# Recognition of a WYL domain-containing protein by a helical minibinder

The target was a WYL domain-containing protein from the Terrabacteria group. Its binding site was a patch of aromatic and aliphatic side chains, carried largely on strands and bordered by charged residues.

Target sequence: MAVAYQQRASLAGTCGIPRESERVPVRVDYSIEGGLVTERRVRPRRIHWSDGRSWVVTSIYDRREFGRRSFGNLCICWVVCVAGQRRELWWEHGDWFVAKYSGLARGALAQG

Starting binder, 80 residues: GLRLSDDQLHLIEVVYHDRFKALAERDPRIRAHLDDKNRFIDRVFARALRSPDFLRRLEAAGSTAALFALFDEQLLRGLQ

Backbone model:
């Protein structure tokens, strides 16, 4: 039998972070903002959905970080404006995603 | 040396994952690591953080293109 398992490090389902079953994967074009090394950060620019639709990120209202890289559970959320709507754009372990119920599937949670 | 802030470590992690995907599109050796991407990136990232040359170049990079080139170089070295 295998040695003691390292649990998958994730805060999914806590802190408002979508559970894996609630995630809709997206592709994100981003740029690096800031000139000095201490000021550099990722700035999402455009979100591409799997069906080929895409939207420009017109505003960044907030950036929130959950967990720690050293624990392997880092998750990042940008609160953005796309198509005139406030949305949460998430990143965890190289995957970008939005929540199923974030404006597009408003009624989906009522079904469960 | 250089002690990286949490913001810099988070940026590095996001960029490493992105550059891996971009390289995998055009380099079959990188693409061969799609199934173990996280392990591959963790190994490259750990080695880079111990490298004074990487840390100096990270600090000195003045553009997104320079950063991408630096990260691409480190990922390609991870094939060795």
């Amino acid at each position: 039998m295998a040695v003691a398992y390292q649990q998958r490090a994730s805060l999914a389902g806590t802190c408002g972070i979508p559970r894996e079953s609630e995630r809709v994967p997206v592709r994100v074009d981003y740029s690096i903002e800031g000139g000095l090394v201490t000021e550099r950060r990722v700035r999402p620019r455009r979100i591409h959905w799997s069906d080929g639709r895409s939207w420009v990120v017109t505003s960044i209202y907030d950036r929130r970080e959950f967990g720690r890289r050293s624990f392997g559970n880092l998750c990042i959320c940008w609160v953005v404006c796309v198509a005139g709507q406030r949305r949460e754009l998430w990143w965890e372990h190289g995957d970008w995603f939005v929540a199923k119920y974030s404006g597009l599937a408003r009624g989906a949670l009522a079904q469960g | 040396g250089l002690r990286l802030s949490d913001d810099q470590l988070h940026l590095i992690e996001v960029v490493y994952h992105d550059r891996f995907k971009a390289l995998a599109e055009r380099d079959p050796r990188i693409r061969a690591h799609l199934d173990d991407k996280n392990r591959f990136i963790d190994r490259v990232f750990a080695r880079a953080l111990r490298s004074p040359d990487f840390l100096r170049r990270l600090e000195a990079a003045g553009s997104t293109a320079a950063l991408f080139a630096l990260f691409d170089e480190q990922l390609l070295r991870g094939l060795q």

All structures and binding outcomes described here were computed, and only experiments could confirm them.

The binder's first helix lay across the site, with Leu11, Val14 and His17 against a target surface that included Val42 and Trp91. Helices 3, 4 and 5 added flanking contacts. Each round made a pair of changes to the running best binder, initially the starting design, and changes were carried forward only if the prediction improved.

## The rim and the aromatic patch

Round 1 changed Lys21 to Arg and Thr64 to Val, a probable impairment of predicted binding. On helix 1, Arg21 kept the hydrogen bond to the target's Gly94 backbone and added a salt bridge to Asp95, while Val64 on helix 5 settled against target Ile32. Elsewhere, binder His10 lost its hold on target Glu65 and binder Leu67 left Ile32, which may have outweighed those gains.

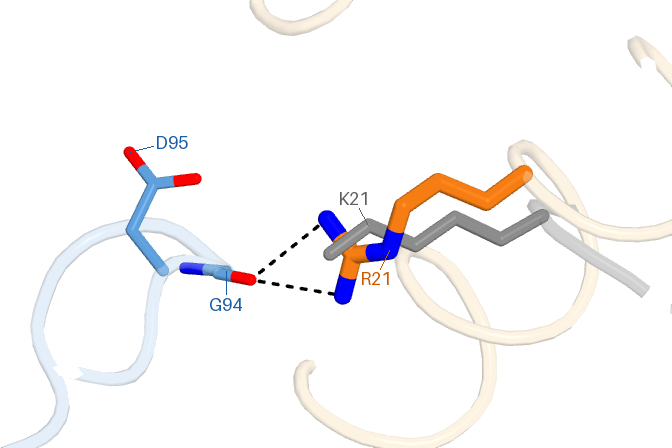
Lys21 to Arg, with the old side chain gray, the new one orange, and target Gly94 and Asp95 blue. The close-ups each come from a single predicted structure, whose polar contacts are dashed; the discussion ignores those that don't recur across predictions.

The round 2 variant, Asn38 to Leu with Leu67 to Met, was predicted to be a far weaker binder than the running best. Asn38 on helix 3 had only grazed target His93, whereas Leu67 on helix 5 had rested on target Ile32 and Arg40. That made the loss of leucine's branched shape the likelier cause, but the variant could not be placed reliably enough to tell.

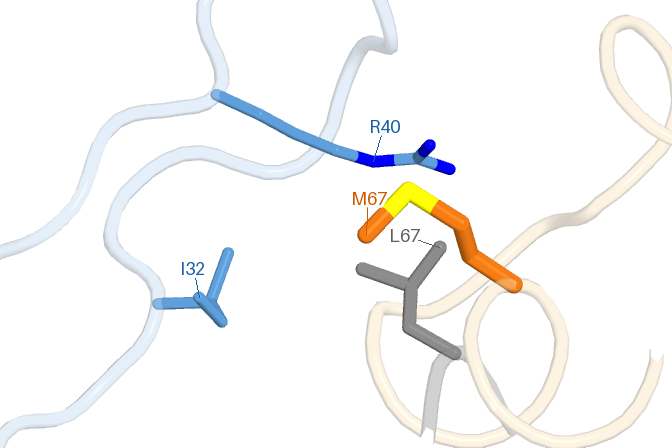
Leu67 to Met, laid onto the earlier design's pose beside target Ile32 and Arg40.

Between the running best and the round 3 variant, Leu9 to Trp with Ala61 to Glu, the prediction favored neither. Trp9 on helix 1 leaned on target Arg69, which leucine had scarcely reached. Loop residue 61 still bonded to target Arg40 through its own backbone, an interaction that needs no particular side chain.

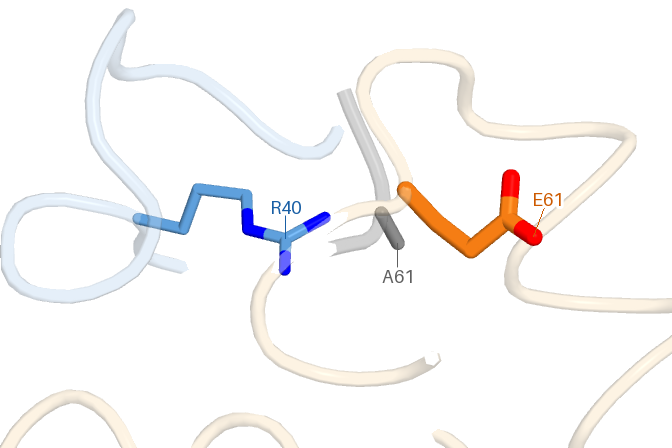
Ala61 to Glu beside target Arg40.

In round 4, the form with Val14 to Phe and Asn38 to Tyr was computed to perform on a par with the running best. Phe14 kept valine's contacts with target Val42 and Trp91 and extended to Tyr30 and Trp96, while binder Tyr38 met target Tyr5 and His93. The aromatic patch apparently had room for a ring, though the added contact brought no net gain.

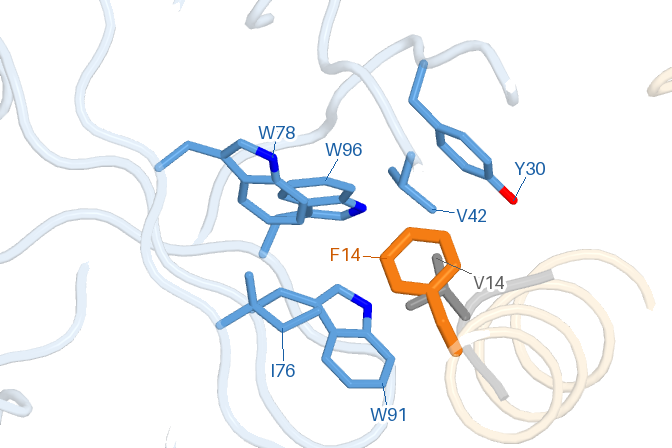
Val14 to Phe among target Tyr30, Val42, Trp91 and Trp96.

Round 5 brought Arg43 to Gln and Leu67 to Ala, a large predicted impairment that left the binding arrangement uncertain. Arg43 on helix 3 had made no lasting contact with the target. Alanine at 67 would remove most of the hydrocarbon covering target Ile32 and Arg40, so suspicion again fell on that position.

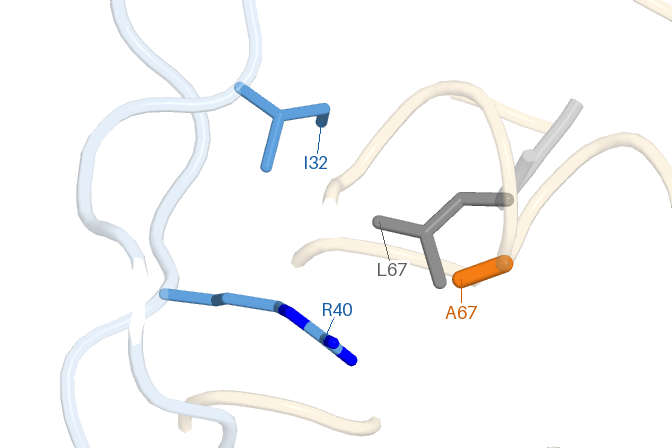
Leu67 to Ala, superimposed on the earlier design's pose with target Ile32 and Arg40.

The Glu59 to Asp and Thr64 to Asn variant of round 6 was modelled as a weaker binder than the running best. Asp59 on helix 4 stayed against target Val37 and added a backbone hydrogen bond to Arg40, while Asn64 only skimmed target Tyr30, Ser31 and Ile32. The cost may have arisen elsewhere, as binder His10 traded target Glu65 for other partners and binder Leu67 lost target Arg40.

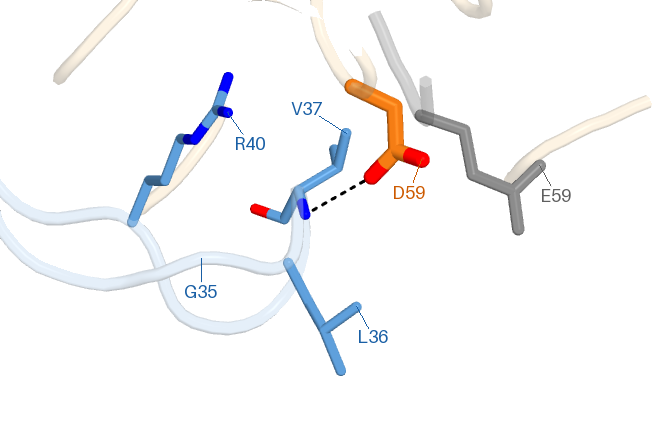
Glu59 to Asp near target Val37 and Arg40.

Of the running best and the round 7 variant, Val14 to Met with Lys37 to Tyr, neither was the better predicted binder. Flexible Met14 reached beyond target Val42 and Trp91 to Ile76, Trp78 and Trp96, again suggesting room for a larger nonpolar group. Position 37 on helix 3 remained marginal, brushing target Tyr5 instead of His93 and Gly94.

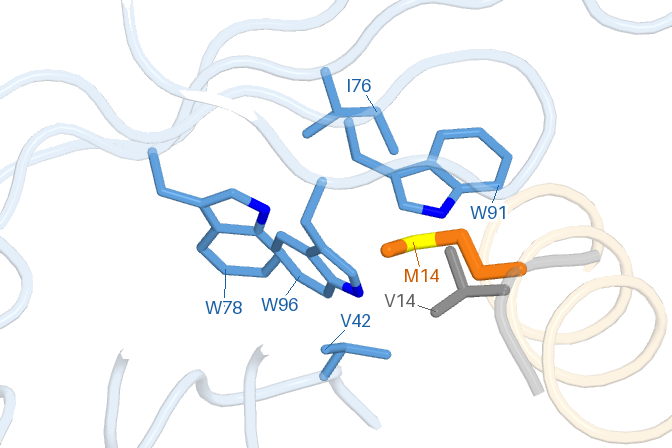
Val14 to Met among target Val42, Ile76, Trp78, Trp91 and Trp96.

## The polar contacts of helix 1

In round 8, the form with His17 to Asp and Lys37 to Arg was predicted to perform far worse than the running best. His17 had lain against target Trp91 and Gly94, while Lys37 had hardly engaged the target. No dependable complex emerged, but a carboxylate, costly to strip of water, would plausibly be a poor partner for a tryptophan ring.

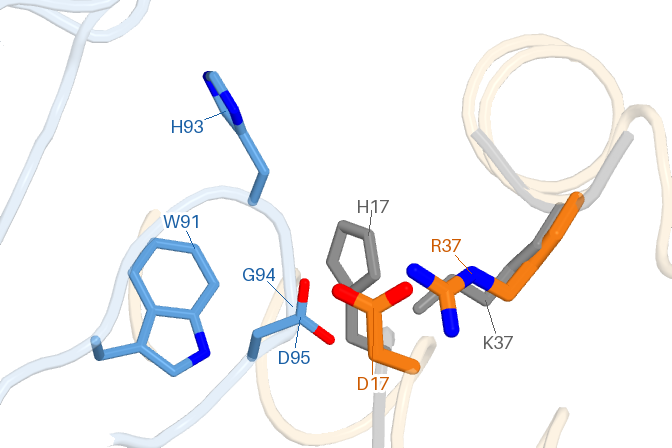
His17 to Asp and Lys37 to Arg, with target Trp91, His93, Gly94 and Asp95.

Round 9 paired His10 to Arg with Thr64 to Tyr, and the computed verdict was a probable impairment. Arg10 replaced histidine's hydrogen bond to target Glu65 with a salt bridge, and Tyr64 reached target Arg40. The binder shifted, however, perhaps to accommodate the added bulk, and its Gln8, Leu11 and Lys21 lost contacts with target Val37, Arg41 and Gly94, respectively.

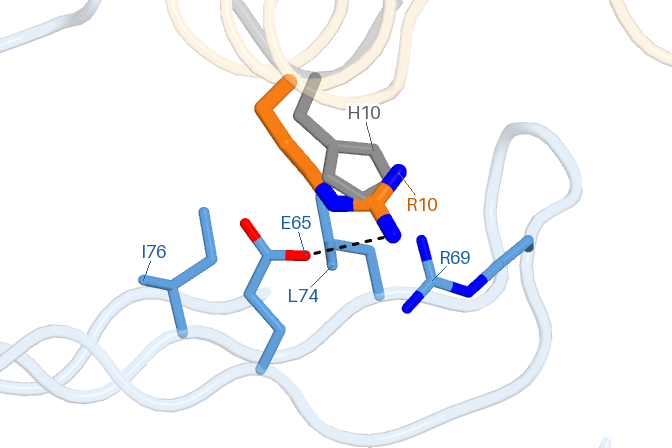
His10 to Arg beside target Glu65, Arg69, Leu74 and Ile76.

The round 10 variant, Asp18 to Glu with Leu58 to Gln, was a weaker predicted binder than the running best. Glu18 still touched target Tyr30 but lost aspartate's hydrogen bond to it, suggesting that the extra methylene misplaced the carboxylate. Gln58 on helix 4 preserved the backbone bond to target Arg40, while binder His10 lost its packing against target Glu65 and Leu74.

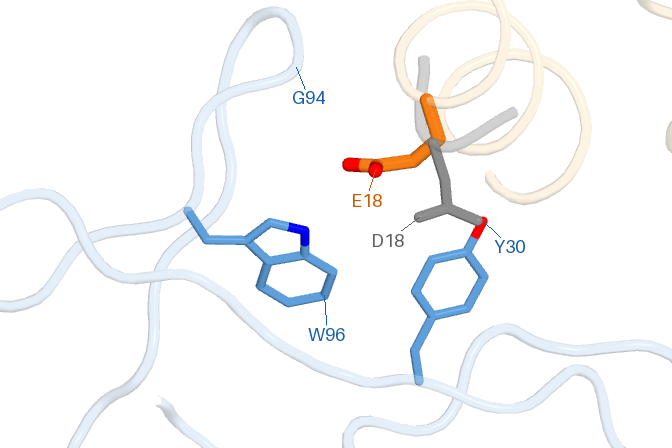
Asp18 to Glu with target Tyr30, Gly94 and Trp96.

## The flanking helices and the interface histidines

Of the running best and the round 11 variant, Phe45 to Ile with Leu58 to Tyr, the better predicted binder was the variant, by a wide margin. Ile45 on helix 3 lay against target Arg69, as phenylalanine had. Tyr58 kept the backbone bond to target Arg40 and added packing on Val37. Covering that nonpolar side chain may have helped, but the contacts hardly explained so large a gain, and neither change was tested alone. Both entered the new running best.

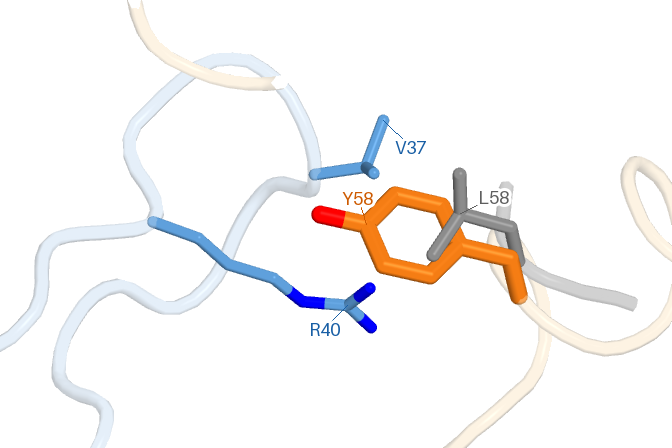
Leu58 to Tyr beside target Val37 and Arg40.

In round 12, the form with His10 to Met and His17 to Glu was computed to perform worse than this running best. Met10 abandoned target Glu65 and Leu74 for Ile76 and the neighboring tryptophans. Glu17 gave up histidine's packing on target Trp91 and His93 and scarcely reached Gly94, consistent with an acid being unsuited to that aromatic surface.

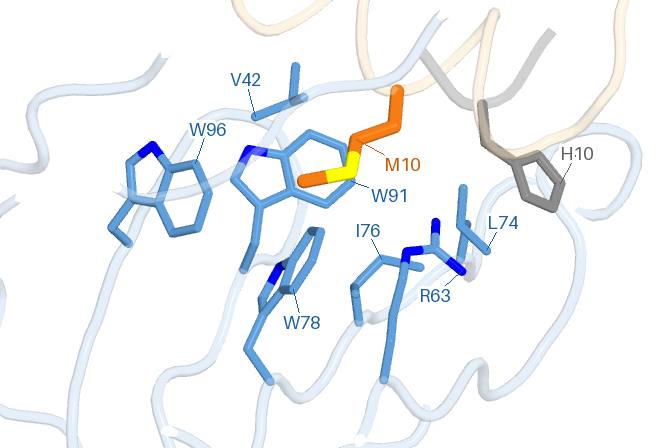
His10 to Met among target Leu74, Ile76, Trp78, Trp91 and Trp96.

## Helix 1 and the arginine border

Round 13 changed Gln8 to Val and Tyr58 back to Leu, a probable wash for predicted binding. Val8 exchanged glutamine's hydrogen bonds to the target backbone for packing across Val37, Thr38 and Arg40. Leu58 retained both the contact with target Val37 and the bond to Arg40, so tyrosine appeared dispensable in this combination.

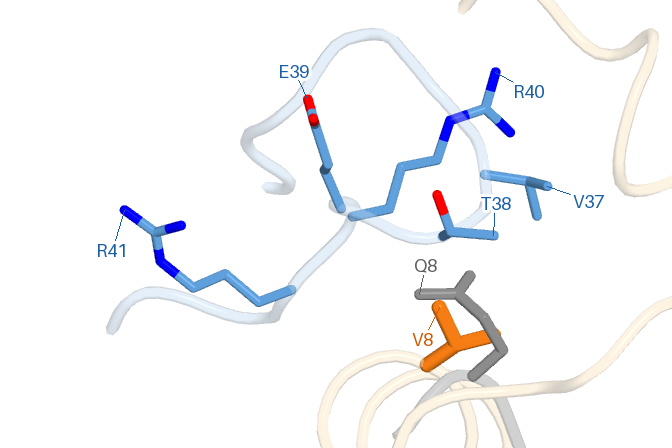
Gln8 to Val beside target Val37, Thr38 and Arg40.

The Asp7 to Gln and Phe68 to Leu variant of round 14 was no different from the running best in predicted binding. Asp7's salt bridges to target Arg41 and Arg63 gave way to hydrogen bonds with the backbone of Thr38 and Arg40. Those bonds, and relief of repulsion from target Glu65, may have compensated. On helix 5, Leu68 kept little of phenylalanine's contact with target Tyr30.

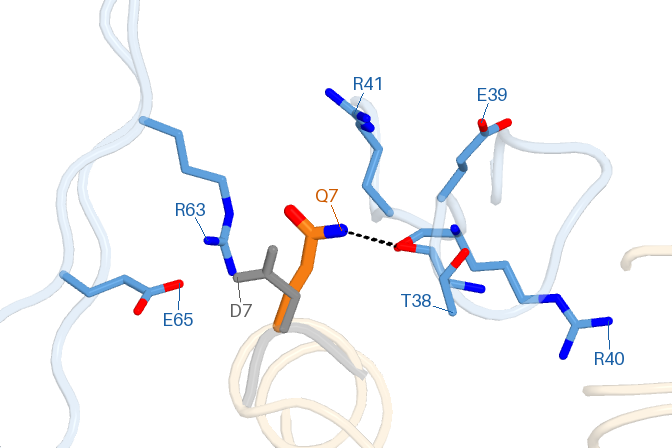
Asp7 to Gln with target Thr38, Arg40, Arg41, Arg63 and Glu65.

Between the running best and the round 15 variant, Asp7 to Ser with Tyr58 to Leu, neither had the predicted advantage. Ser7 simply rested against target Arg41, shedding both the salt bridges and the like-charge approach to Glu65, effects that perhaps cancelled. Leu58 lost target Val37 but held its backbone bond to Arg40.

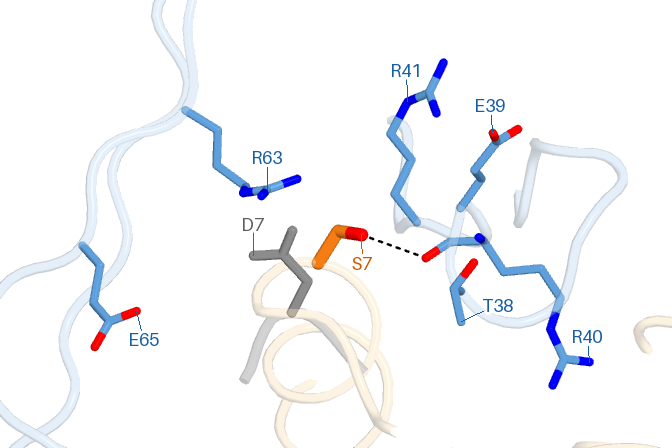
Asp7 to Ser near target Arg41, Arg63 and Glu65.

In round 16, the form with Val14 to Met and His17 to Phe was modelled as performing on a par with the running best. Met14 again spread across the target's tryptophans, and Phe17 maintained contact with target Trp91 and His93, though not Gly94. Set beside the acidic replacements, this suggested that a ring was the useful feature at position 17.

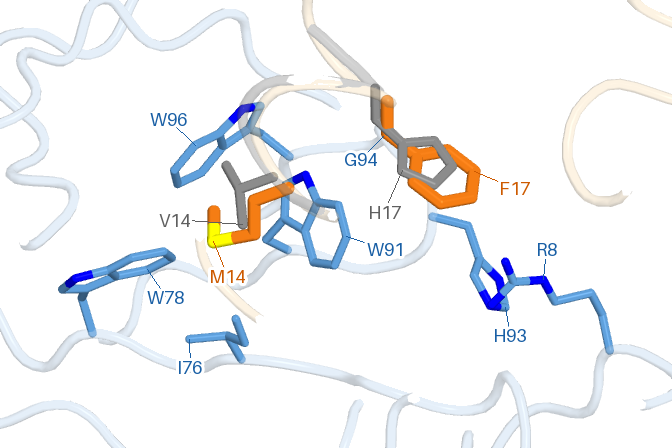
Val14 to Met and His17 to Phe, with target Trp78, Trp91, His93 and Trp96.

Round 17 introduced Asp7 to Glu and Leu9 to Glu, a probable improvement in predicted binding. Glu7 kept the salt bridge to target Arg63, lost the one to Arg41, and no longer sat close to Glu65. Glu9 formed a salt bridge with target Arg69, which leucine had only grazed. Better charge matching was the likely reason, although the credit could not be divided. The variant became the running best.

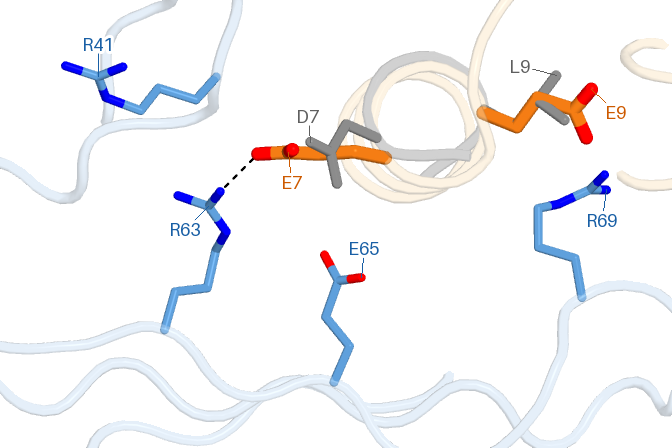
Asp7 to Glu and Leu9 to Glu, with target Arg41, Arg63, Glu65 and Arg69.

## The nonpolar contacts at the flank and center

The round 18 variant, Tyr58 to Leu with Leu76 to Arg, was predicted to bind more weakly than the running best. Leu58 kept the contacts with target Val37 and Arg40, and position 76 on helix 5 had no stable target partner in either form, so the local contacts offered no explanation. The effect may have been indirect, since binder Gln8 loosened its hold and binder Glu13 lost its salt bridge to target Arg69.

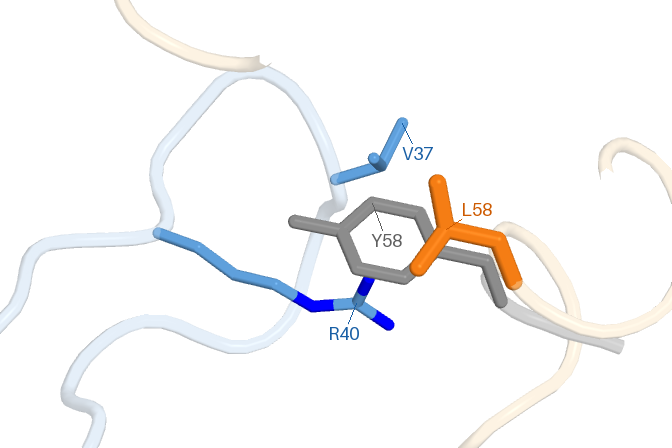
Tyr58 to Leu beside target Val37 and Arg40.

Of the running best and the round 19 variant, Val14 to Gln with Val15 to Leu, the better predicted binder was the running best. Gln14 left target Val42 and lay against Trp78 and Trp91, where burying a polar amide was probably costly. Leu15 added target Tyr30 to its contact with Ile32, but the binder's Glu7 and Glu9 lost their salt bridges.

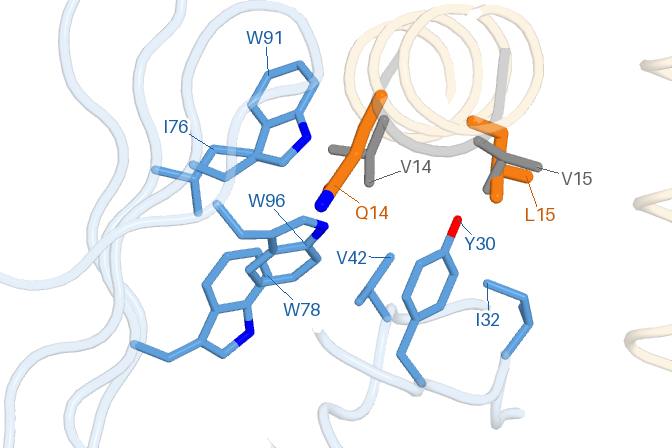
Val14 to Gln and Val15 to Leu, with target Tyr30, Ile32, Val42, Trp78 and Trp91.

## The interface as a whole

The best design overall came from round 17 and carried Asp7 to Glu, Leu9 to Glu, Phe45 to Ile and Leu58 to Tyr. It was predicted to bind far better than the starting design, with a confidently modelled interface.

Final binder: GLRLSDEQEHLIEVVYHDRFKALAERDPRIRAHLDDKNRFIDRVIARALRSPDFLRRYEAAGSTAALFALFDEQLLRGLQ

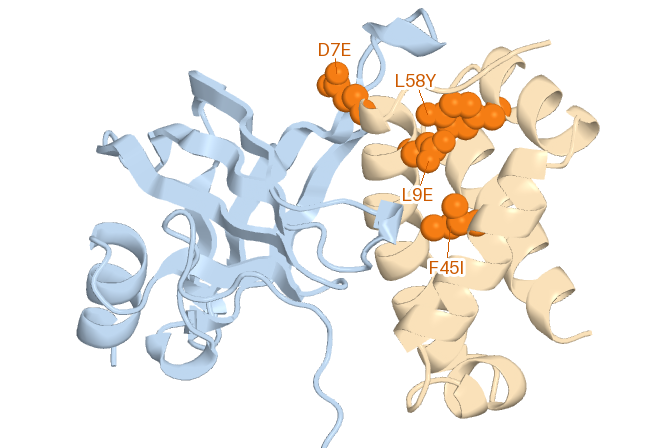
The whole final complex, with the target pale blue, the binder pale orange, and side chains that differ from the start as orange spheres.

Because changes came in pairs, preferences at single positions remained inferences. The predictions favored an interface carried by binder helix 1, with nonpolar Leu11 and Val14 over target Val42 and a ring at position 17 against target Trp91. Around that center, they favored His10 and Asp18 hydrogen bonding to target Glu65 and Tyr30, and glutamates at 7, 9 and 13 facing target Arg63 and Arg69. On the flanks, they favored keeping Leu67 and Thr64 by target Ile32 and combining Ile45 with Tyr58, although leucine sometimes served equally at 58.

Larger nonpolar residues at binder position 14 were tolerated without evident benefit. The predictions argued for avoiding an acid at 17, a polar amide at 14, a longer acid at 18, and the replacements tried for His10, Thr64 and especially Leu67.